Reading a nanobody interface one mutation at a time

The target is an acyl-CoA-binding protein from Pseudomonas, a member of a family of small helical proteins that carry acyl-CoA esters. The site runs across several helices and the loops between them. The binder is a nanobody, numbered straight along its chain rather than by an antibody scheme.

Target sequence: MNELDQRFKRATEIANRDIGFKPEAAVLLRSYALYKQATIGDIEGERPEPDEVVDIAKYAAWEQLEGMSSDEAKQQYVNLVEKTLAE

Starting nanobody: QVQLVESGGGLVQAGGSLRLSCAASGSLPSIVSMGWYRQAPGKERELVAAILLDGSTLYADSVKGRFTISRDNAKNTVYLQMNSLKPEDTAVYYCNFVQLSGMFGSLLSTDYWGKGTPVTVSS

A model of the two together, with the target as the first chain:
């Protein structure tokens, strides 16, 4: 596992802790989207049903990252987690 | 603790209009969706309209062109303008705010609901 992969794994473990901070919804959606782009790649599958408001927001956030490489998504995810924790 | 307070329901004749309001007490961070659901007797609760974080809107097909959702972020308030009302619109209307929590692949959501405001449309 290279250094970026190790930093990414550590960032996901830190962000998975119950540490009591509450980022804004935009930060949460972006962190979700970056994680999916890093681990899966470009968005796949059908658009959510029209009444699935959270899934629609998640789909839209991930779709905006289409074309971003896994390494770039990992780096941006790490940066986002570290910035959010410093606030 | 968040409390949602609804107003604006009541009795109206078909073709008429109503404006629903719903305000959240205090600051409510991380809201991804504000919206309205309705439930008629003997039916399941259904989405009527929602406005998302980015300002995009969703409407049930049965209300498109007649209902308009809007919000005032400074007041933590969502509105539903209901025009050209039909007897089929008769229901209890519930305000809904959806809060996000968590990070990365375990994004969680929490729904907040109002107590409901009855709307009756007479023929």
């Amino acid at each position: 596992m290279n250094e970026l992969d190790q930093r990414f794994k550590r960032a996901t473990e830190i962000a998975n802790r119950d540490i009591g901070f509450k980022p804004e919804a935009a930060v949460l959606l972006r962190s979700y989207a970056l994680y999916k782009q890093a681990t899966i790649g470009d968005i796949e599958g059908e658009r959510p049903e029209p009444d699935e408001v959270v899934d629609i927001a998640k789909y839209a956030a991930w779709e905006q990252l289409e074309g971003m490489s896994s390494d770039e998504a990992k780096q941006q995810y790490v940066n986002l987690v570290e910035k959010t924790l410093a606030e | 603790q968040v409390q949602l307070v609804e107003s604006g329901g009541g009795l109206v004749q078909a073709g008429g209009s109503l404006r629903l309001s719903c305000a959240a007490s205090g600051s409510l961070p991380s809201i991804v969706s504000m919206g309205w659901y309705r439930q008629a007797p003997g039916k399941e609760r259904e989405l009527v309209a929602a406005i998302l974080l980015d300002g995009s809107t969703l409407y049930a097909d049965s209300v498109k062109g007649r209902f308009t959702i809007s919000r005032d972020n400074a007041k933590n308030t969502v509105y539903l303008q209901m025009n050209s009302l039909k007897p089929e619109d008769t229901a209890v209307y519930y305000c809904n705010f959806v809060q996000l929590s968590g990070m990365f692949g375990s994004l969680l959501s929490t729904d907040y609901w109002g107590k409901g405001t009855p709307v009756t449309v007479s023929s």

At the start, the nanobody's CDR1 sits by the target's P23 and A25. CDR2 touches the target's A25, A26, V53 and I56, while CDR3 reaches across its A15, L28, L29, Y32, K58 and Y77. Every structure and binding outcome here is a computer prediction, with nothing measured in the lab. Each variant is built on the running best and compared with it.

Variant 1. S33A removes the hydroxyl from a CDR1 serine that rests against the target's V53. The mutation is predicted to strengthen binding, and it becomes the running best. The alanine only grazes V53, so added contact is not the explanation. More likely, a polar hydroxyl is a poor neighbor for valine's methyl groups, and removing it spares the cost of shielding it from water.

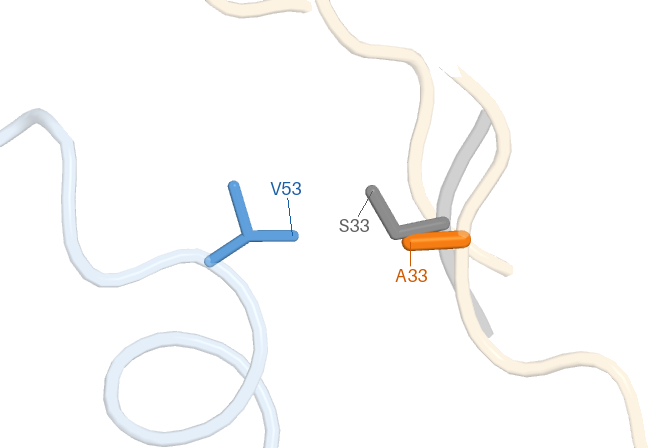
S33A beside the target's V53, with the old side chain in gray, the new one in orange and target residues in blue. The close-ups each come from a single predicted structure, whose polar contacts are dashed; only those that persist from model to model count as bonds in the text.

Variant 2. I31D puts a negative charge in CDR1, where the isoleucine makes only a glancing contact with the target's A25. Predicted affinity is far lower, and the mutation is dropped. The complex no longer settles into a reliable pose, so there are no new contacts to interpret. The isoleucine may support the shape of its loop, or aspartate may be unwelcome near the target's acidic E24.

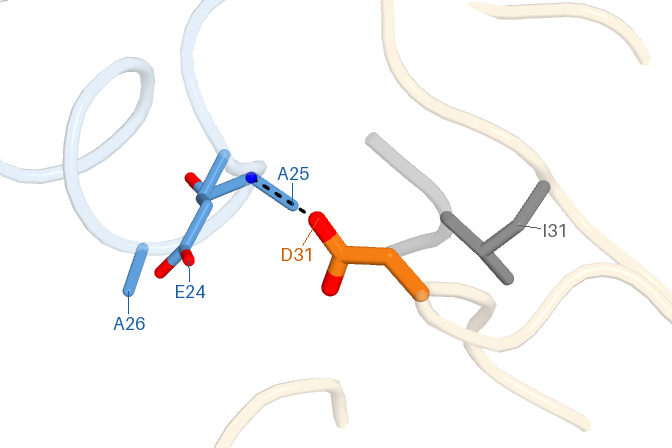
I31D with the target's E24, A25 and A26.

Variant 3. L58K replaces a CDR2 leucine that lies against the target's I56. This variant is predicted to bind worse and is set aside. The lysine still reaches I56, and the binder's L52 and M103 even gain contacts, with the target's I56 and S31 respectively. The likely trouble is the charge, which is costly to hold beside a hydrophobic side chain without a partner to balance it.

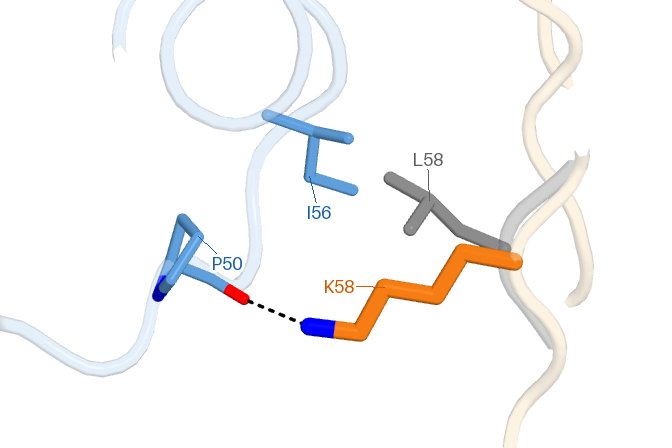
L58K with the target's P50 and I56, with the old binder superimposed on the new pose.

Variant 4. V98I adds one carbon to a CDR3 valine that contacts the target's V54. Predicted affinity is higher, so I98 joins A33 in the running best. The isoleucine spans both V53 and V54 of the target, and elsewhere the binder's M103 picks up the target's F21. A slightly longer side chain probably covers the pair of valines more fully while keeping the same branched, nonpolar character.

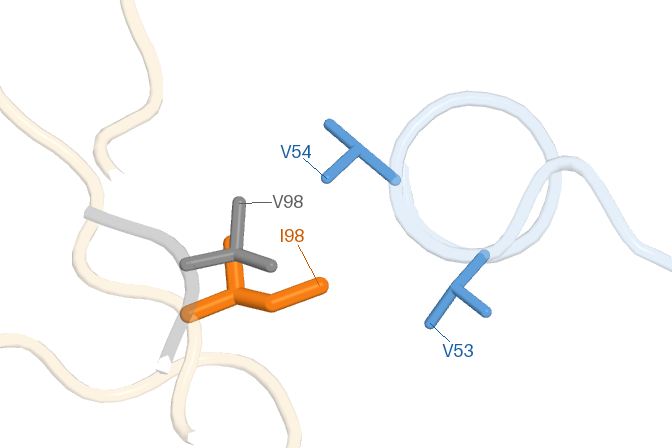
V98I against the target's V53 and V54.

Variant 5. S30G and S101G turn two serines into glycines. S30, in CDR1, hydrogen bonds to the backbone of the target's P23, while S101, in CDR3, just brushes the target's L28. Together they are predicted to weaken binding, and neither is kept. G30 loses the hydrogen bond and only skims the target's A25, while G101 stays in light contact with L28. CDR3 also shifts: M103 trades the target's F21 for N16 and R17, and F104 leaves Y77 and forms a backbone-to-backbone hydrogen bond with A15. The lost bond at position 30 and looser loops are both plausible causes, but the pair cannot be separated.

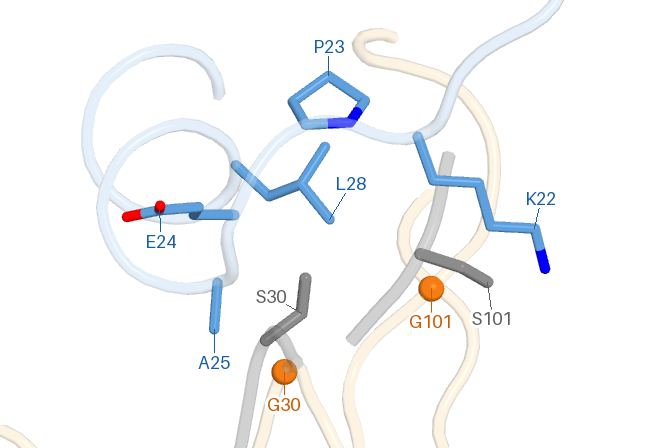
S30G and S101G with the target's K22, P23, E24, A25 and L28.

Variant 6. S101R swaps that same CDR3 serine, at the fringe of the target's L28, for a long, positively charged side chain. Predicted binding is essentially unchanged, and the running best stays. Arginine touches L28 as lightly as serine does, while the binder's L107 adds a contact with the target's L29. Position 101 seems exposed enough to carry a charge without gaining anything from it.

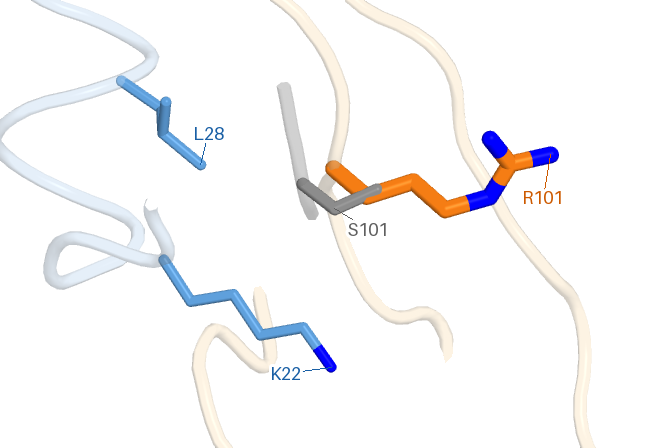
S101R near the target's K22 and L28.

Variant 7. F104I and G105D change neighboring residues in CDR3. The phenylalanine sits against the target's A15, Y77 and V81, and the glycine is barely in reach of Y77. The variant is predicted to bind about as well as the running best and is not adopted. I104 contacts the target's A15, S31, Y35 and Y77, and its backbone hydrogen bonds to N16. D105 also leans on Y35, and the binder's M103 moves from the target's F21 to N16. This stretch of loop apparently has alternative placements of similar value.

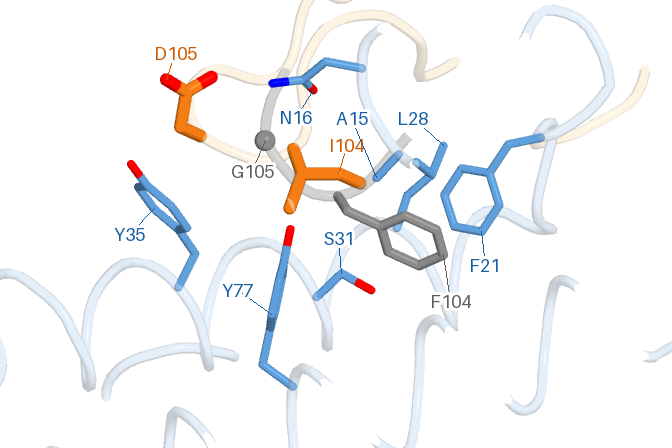
F104I and G105D among the target's A15, N16, F21, L28, S31, Y35 and Y77.

Variant 8. F104Y adds a hydroxyl to the CDR3 ring that touches the target's A15, Y77 and V81. There is little change in predicted affinity, so the phenylalanine stays. The tyrosine gives up those partners and rests on the target's N16 instead. That so different a placement comes out level suggests the original ring contacts bring little net benefit.

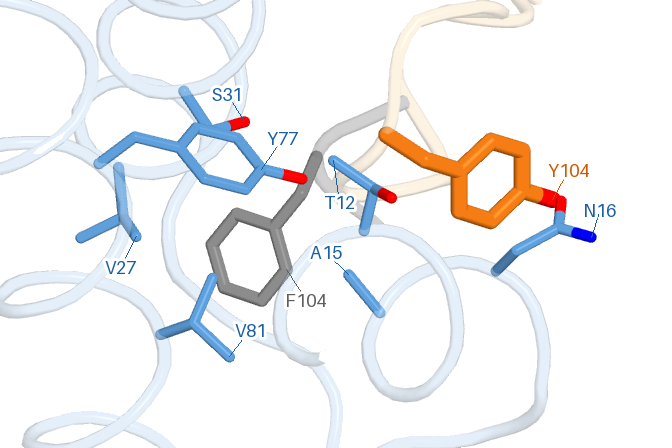
F104Y with the target's T12, A15, N16, V27, S31, Y77 and V81.

Variant 9. S106L puts a hydrophobic side chain on a CDR3 position that has no consistent contact with the target. Predicted binding holds steady, and the mutation is not carried forward. Leucine finds no lasting partner either. Elsewhere, the binder's S30 gains the target's A25 and its M103 loses F21. Extra nonpolar surface presumably helps only when there is something for it to cover.

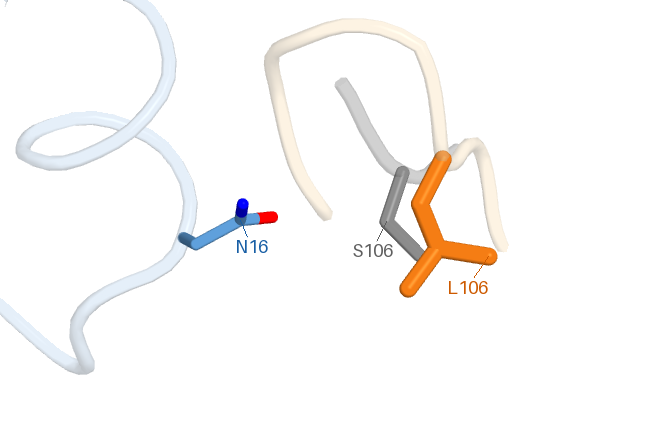
S106L with the target's N16.

Variant 10. L107F enlarges a CDR3 leucine nestled against the target's L28, Y32 and K58. The change is predicted to be about neutral, and leucine is retained. Phenylalanine keeps the same partners. The binder's S30 adds hydrogen bonds with the target's E24 and A25, while F104 loses the target's Y77. A leucine, a tyrosine ring and the carbon chain of a lysine make a largely nonpolar surface, which either side chain appears to cover adequately.

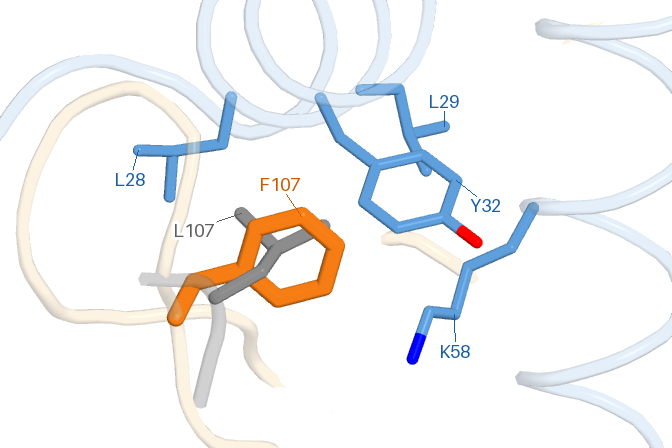
L107F against the target's L28, L29, Y32 and K58.

Variant 11. A50G removes a single methyl group from CDR2, one that presses on the target's V53. The variant is predicted to bind far worse and is discarded. Glycine has no stable contact with the target. The binder's L107 gains the target's L29 and M103 loses F21, but the clearest change is at V53. The methyl probably completes a snug fit around that valine, and glycine may also loosen the strand that supports CDR2.

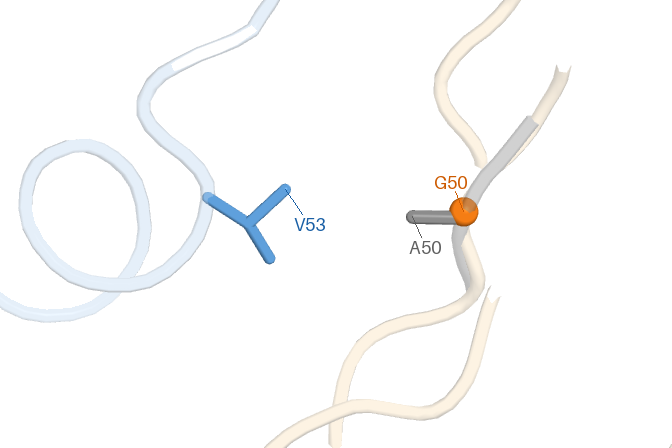
A50G beside the target's V53.

Variant 12. M103G and F104Y come together in CDR3. The methionine touches the target's A15 and F21, and the phenylalanine its A15, Y77 and V81. Predicted affinity stays about level, leaving the running best in place. G103 only brushes the target's A15 and N16, while Y104 now contacts A15, F21, S31 and Y77. Since F104Y alone is also neutral, the methionine looks dispensable in this setting, perhaps because the tyrosine takes over its contact with F21.

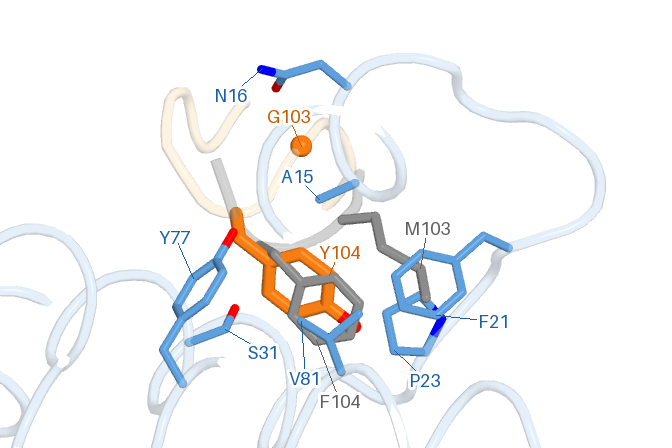
M103G and F104Y with the target's A15, N16, F21, P23, S31, Y77 and V81.

Variant 13. F104M exchanges the CDR3 ring on the target's A15, Y77 and V81 for a flexible, nonpolar chain. It makes no real difference to predicted binding and is not kept. Like the tyrosine in variant 8, the methionine ends up on the target's N16. Position 104 evidently does not need to be aromatic.

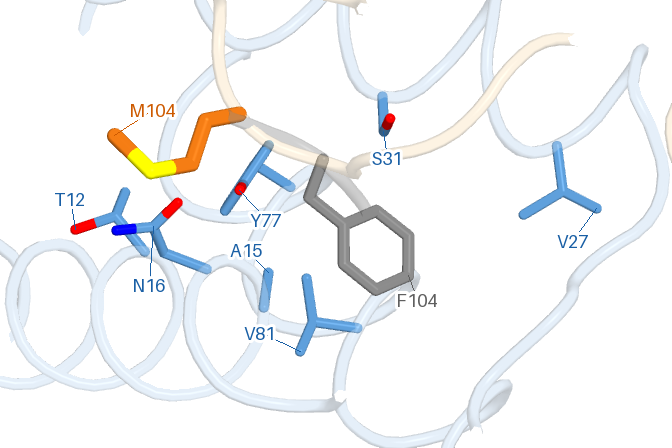
F104M with the target's T12, A15, N16, V27, S31, Y77 and V81.

Variant 14. L53H changes a CDR2 leucine lying on the target's A25 and A26, and F104A trims the CDR3 phenylalanine that contacts its A15, Y77 and V81. The pair is predicted to strengthen binding greatly, and both enter the running best. H53 sits on the target's A26 and L29, and A104 on its A15 and N16. The binder's M103 leaves the target's F21 for S31 and forms a hydrogen bond from its own backbone to Y77, while the binder's P29 gains the target's K22. Some packing is lost, between the binder's V32 and the target's L29 and between the binder's L100 and the target's L28. Removing the ring may free room for M103, and histidine may fit the helix surface better than leucine. Neither mutation is tested alone, so the credit belongs to the pair.

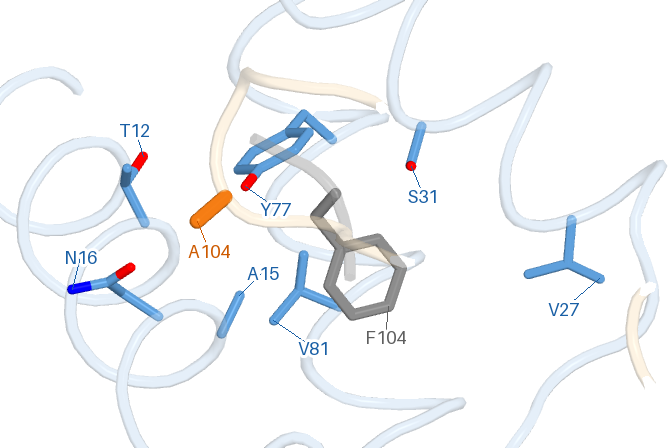
F104A with the target's T12, A15, N16, V27, S31, Y77 and V81.

Variant 15. V32A and L52V each shorten a hydrophobic side chain. V32, in CDR1, lightly touches the target's A25, L29, V54 and A57, and L52, in CDR2, rests on A57. Binding is predicted to be weaker, so both original residues remain. A32 keeps only a faint contact with A25 and V52 hardly reaches A57, although the binder's H53 gains the target's A25. The smaller residues probably leave the interface underfilled, but either one could be responsible.

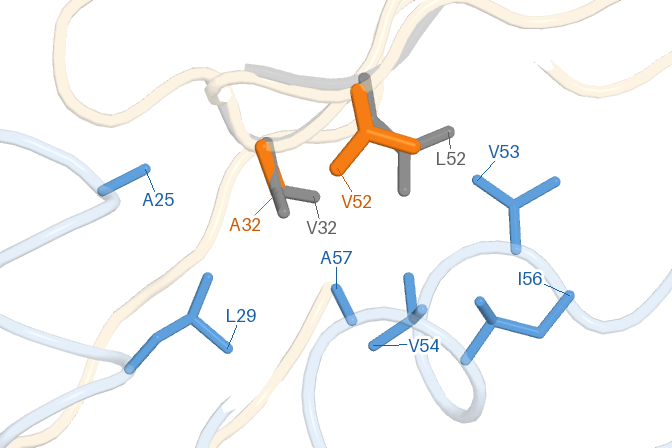
V32A and L52V with the target's A25, L29, V53, V54, I56 and A57.

Variant 16. L58A cuts back the CDR2 leucine, which in the current running best touches the target's V53 and I56. Predicted affinity is about the same, and the mutation is passed over. Alanine only grazes the target's P50, and the binder's L47 and I98 lose their packing on V53. The contacts do not explain why these losses cost so little. They do suggest that the lysine in variant 3 suffers from its charge rather than from the absence of leucine.

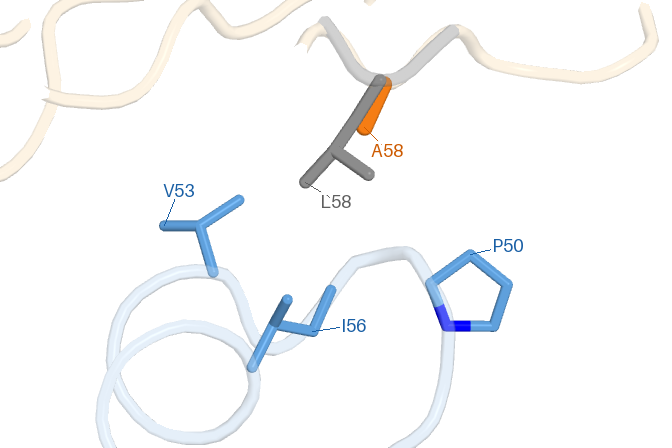
L58A with the target's P50, V53 and I56.

Variant 17. L58Y puts a large aromatic residue in place of the same leucine on the target's V53 and I56. It is predicted to bind comparably, and the running best is unchanged. Tyrosine lies against the target's P50 and D51. The binder's L47 and A50 lose their packing on the target's V53, and L52 loses A57. The new contacts may offset those losses, and position 58 appears to accept uncharged side chains of quite different sizes.

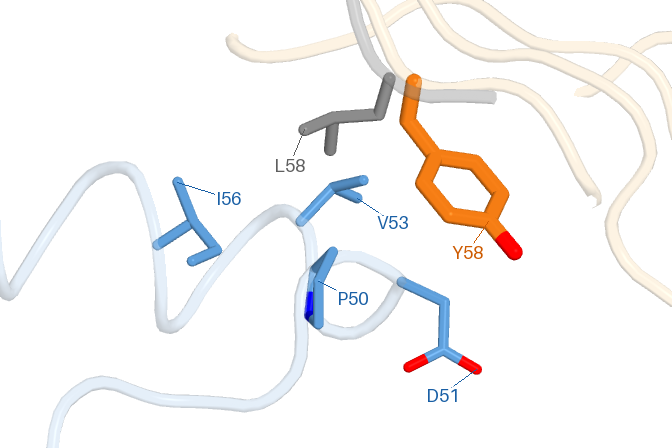
L58Y with the target's P50, D51, V53 and I56.

The best design overall is variant 14, which carries S33A, L53H, V98I and F104A. It is predicted to bind far better than the starting nanobody, and its interface is modelled with confidence.

Final nanobody: QVQLVESGGGLVQAGGSLRLSCAASGSLPSIVAMGWYRQAPGKERELVAAILHDGSTLYADSVKGRFTISRDNAKNTVYLQMNSLKPEDTAVYYCNFIQLSGMAGSLLSTDYWGKGTPVTVSS

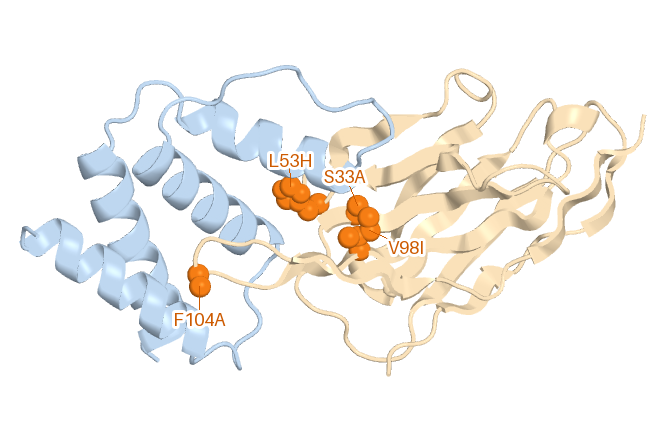
The whole final complex, with the target in pale blue, the binder in pale orange and the side chains that differ from the start as orange spheres.

The predictions favor a close, nonpolar fit around the target's V53 and V54. On the binder, that means alanine rather than serine at 33, alanine rather than glycine at 50, and isoleucine at 98, with framework residue L47 alongside. They also favor keeping V32 and L52 together at full size near the target's A57.

On the target's L28, L29 and Y32 surface, the favored design places hydrophobic L100 and L107, and phenylalanine serves about equally well at 107. The largest predicted gain comes from pairing H53, on the target's A26 and L29, with a small A104. In that design, the binder's M103 lies against the target's L28, S31, L80, V81 and T84. CDR1 contributes P29 against the target's K22 and a hydrogen bond from S30 to the backbone of P23.

The predictions argue against aspartate at binder position 31, lysine at 58, glycine at 50, and glycines at 30 and 101 together. Larger side chains at 101 and 106, which make little contact with the target, bring no predicted benefit, and neither do the other bulky residues tried at 104.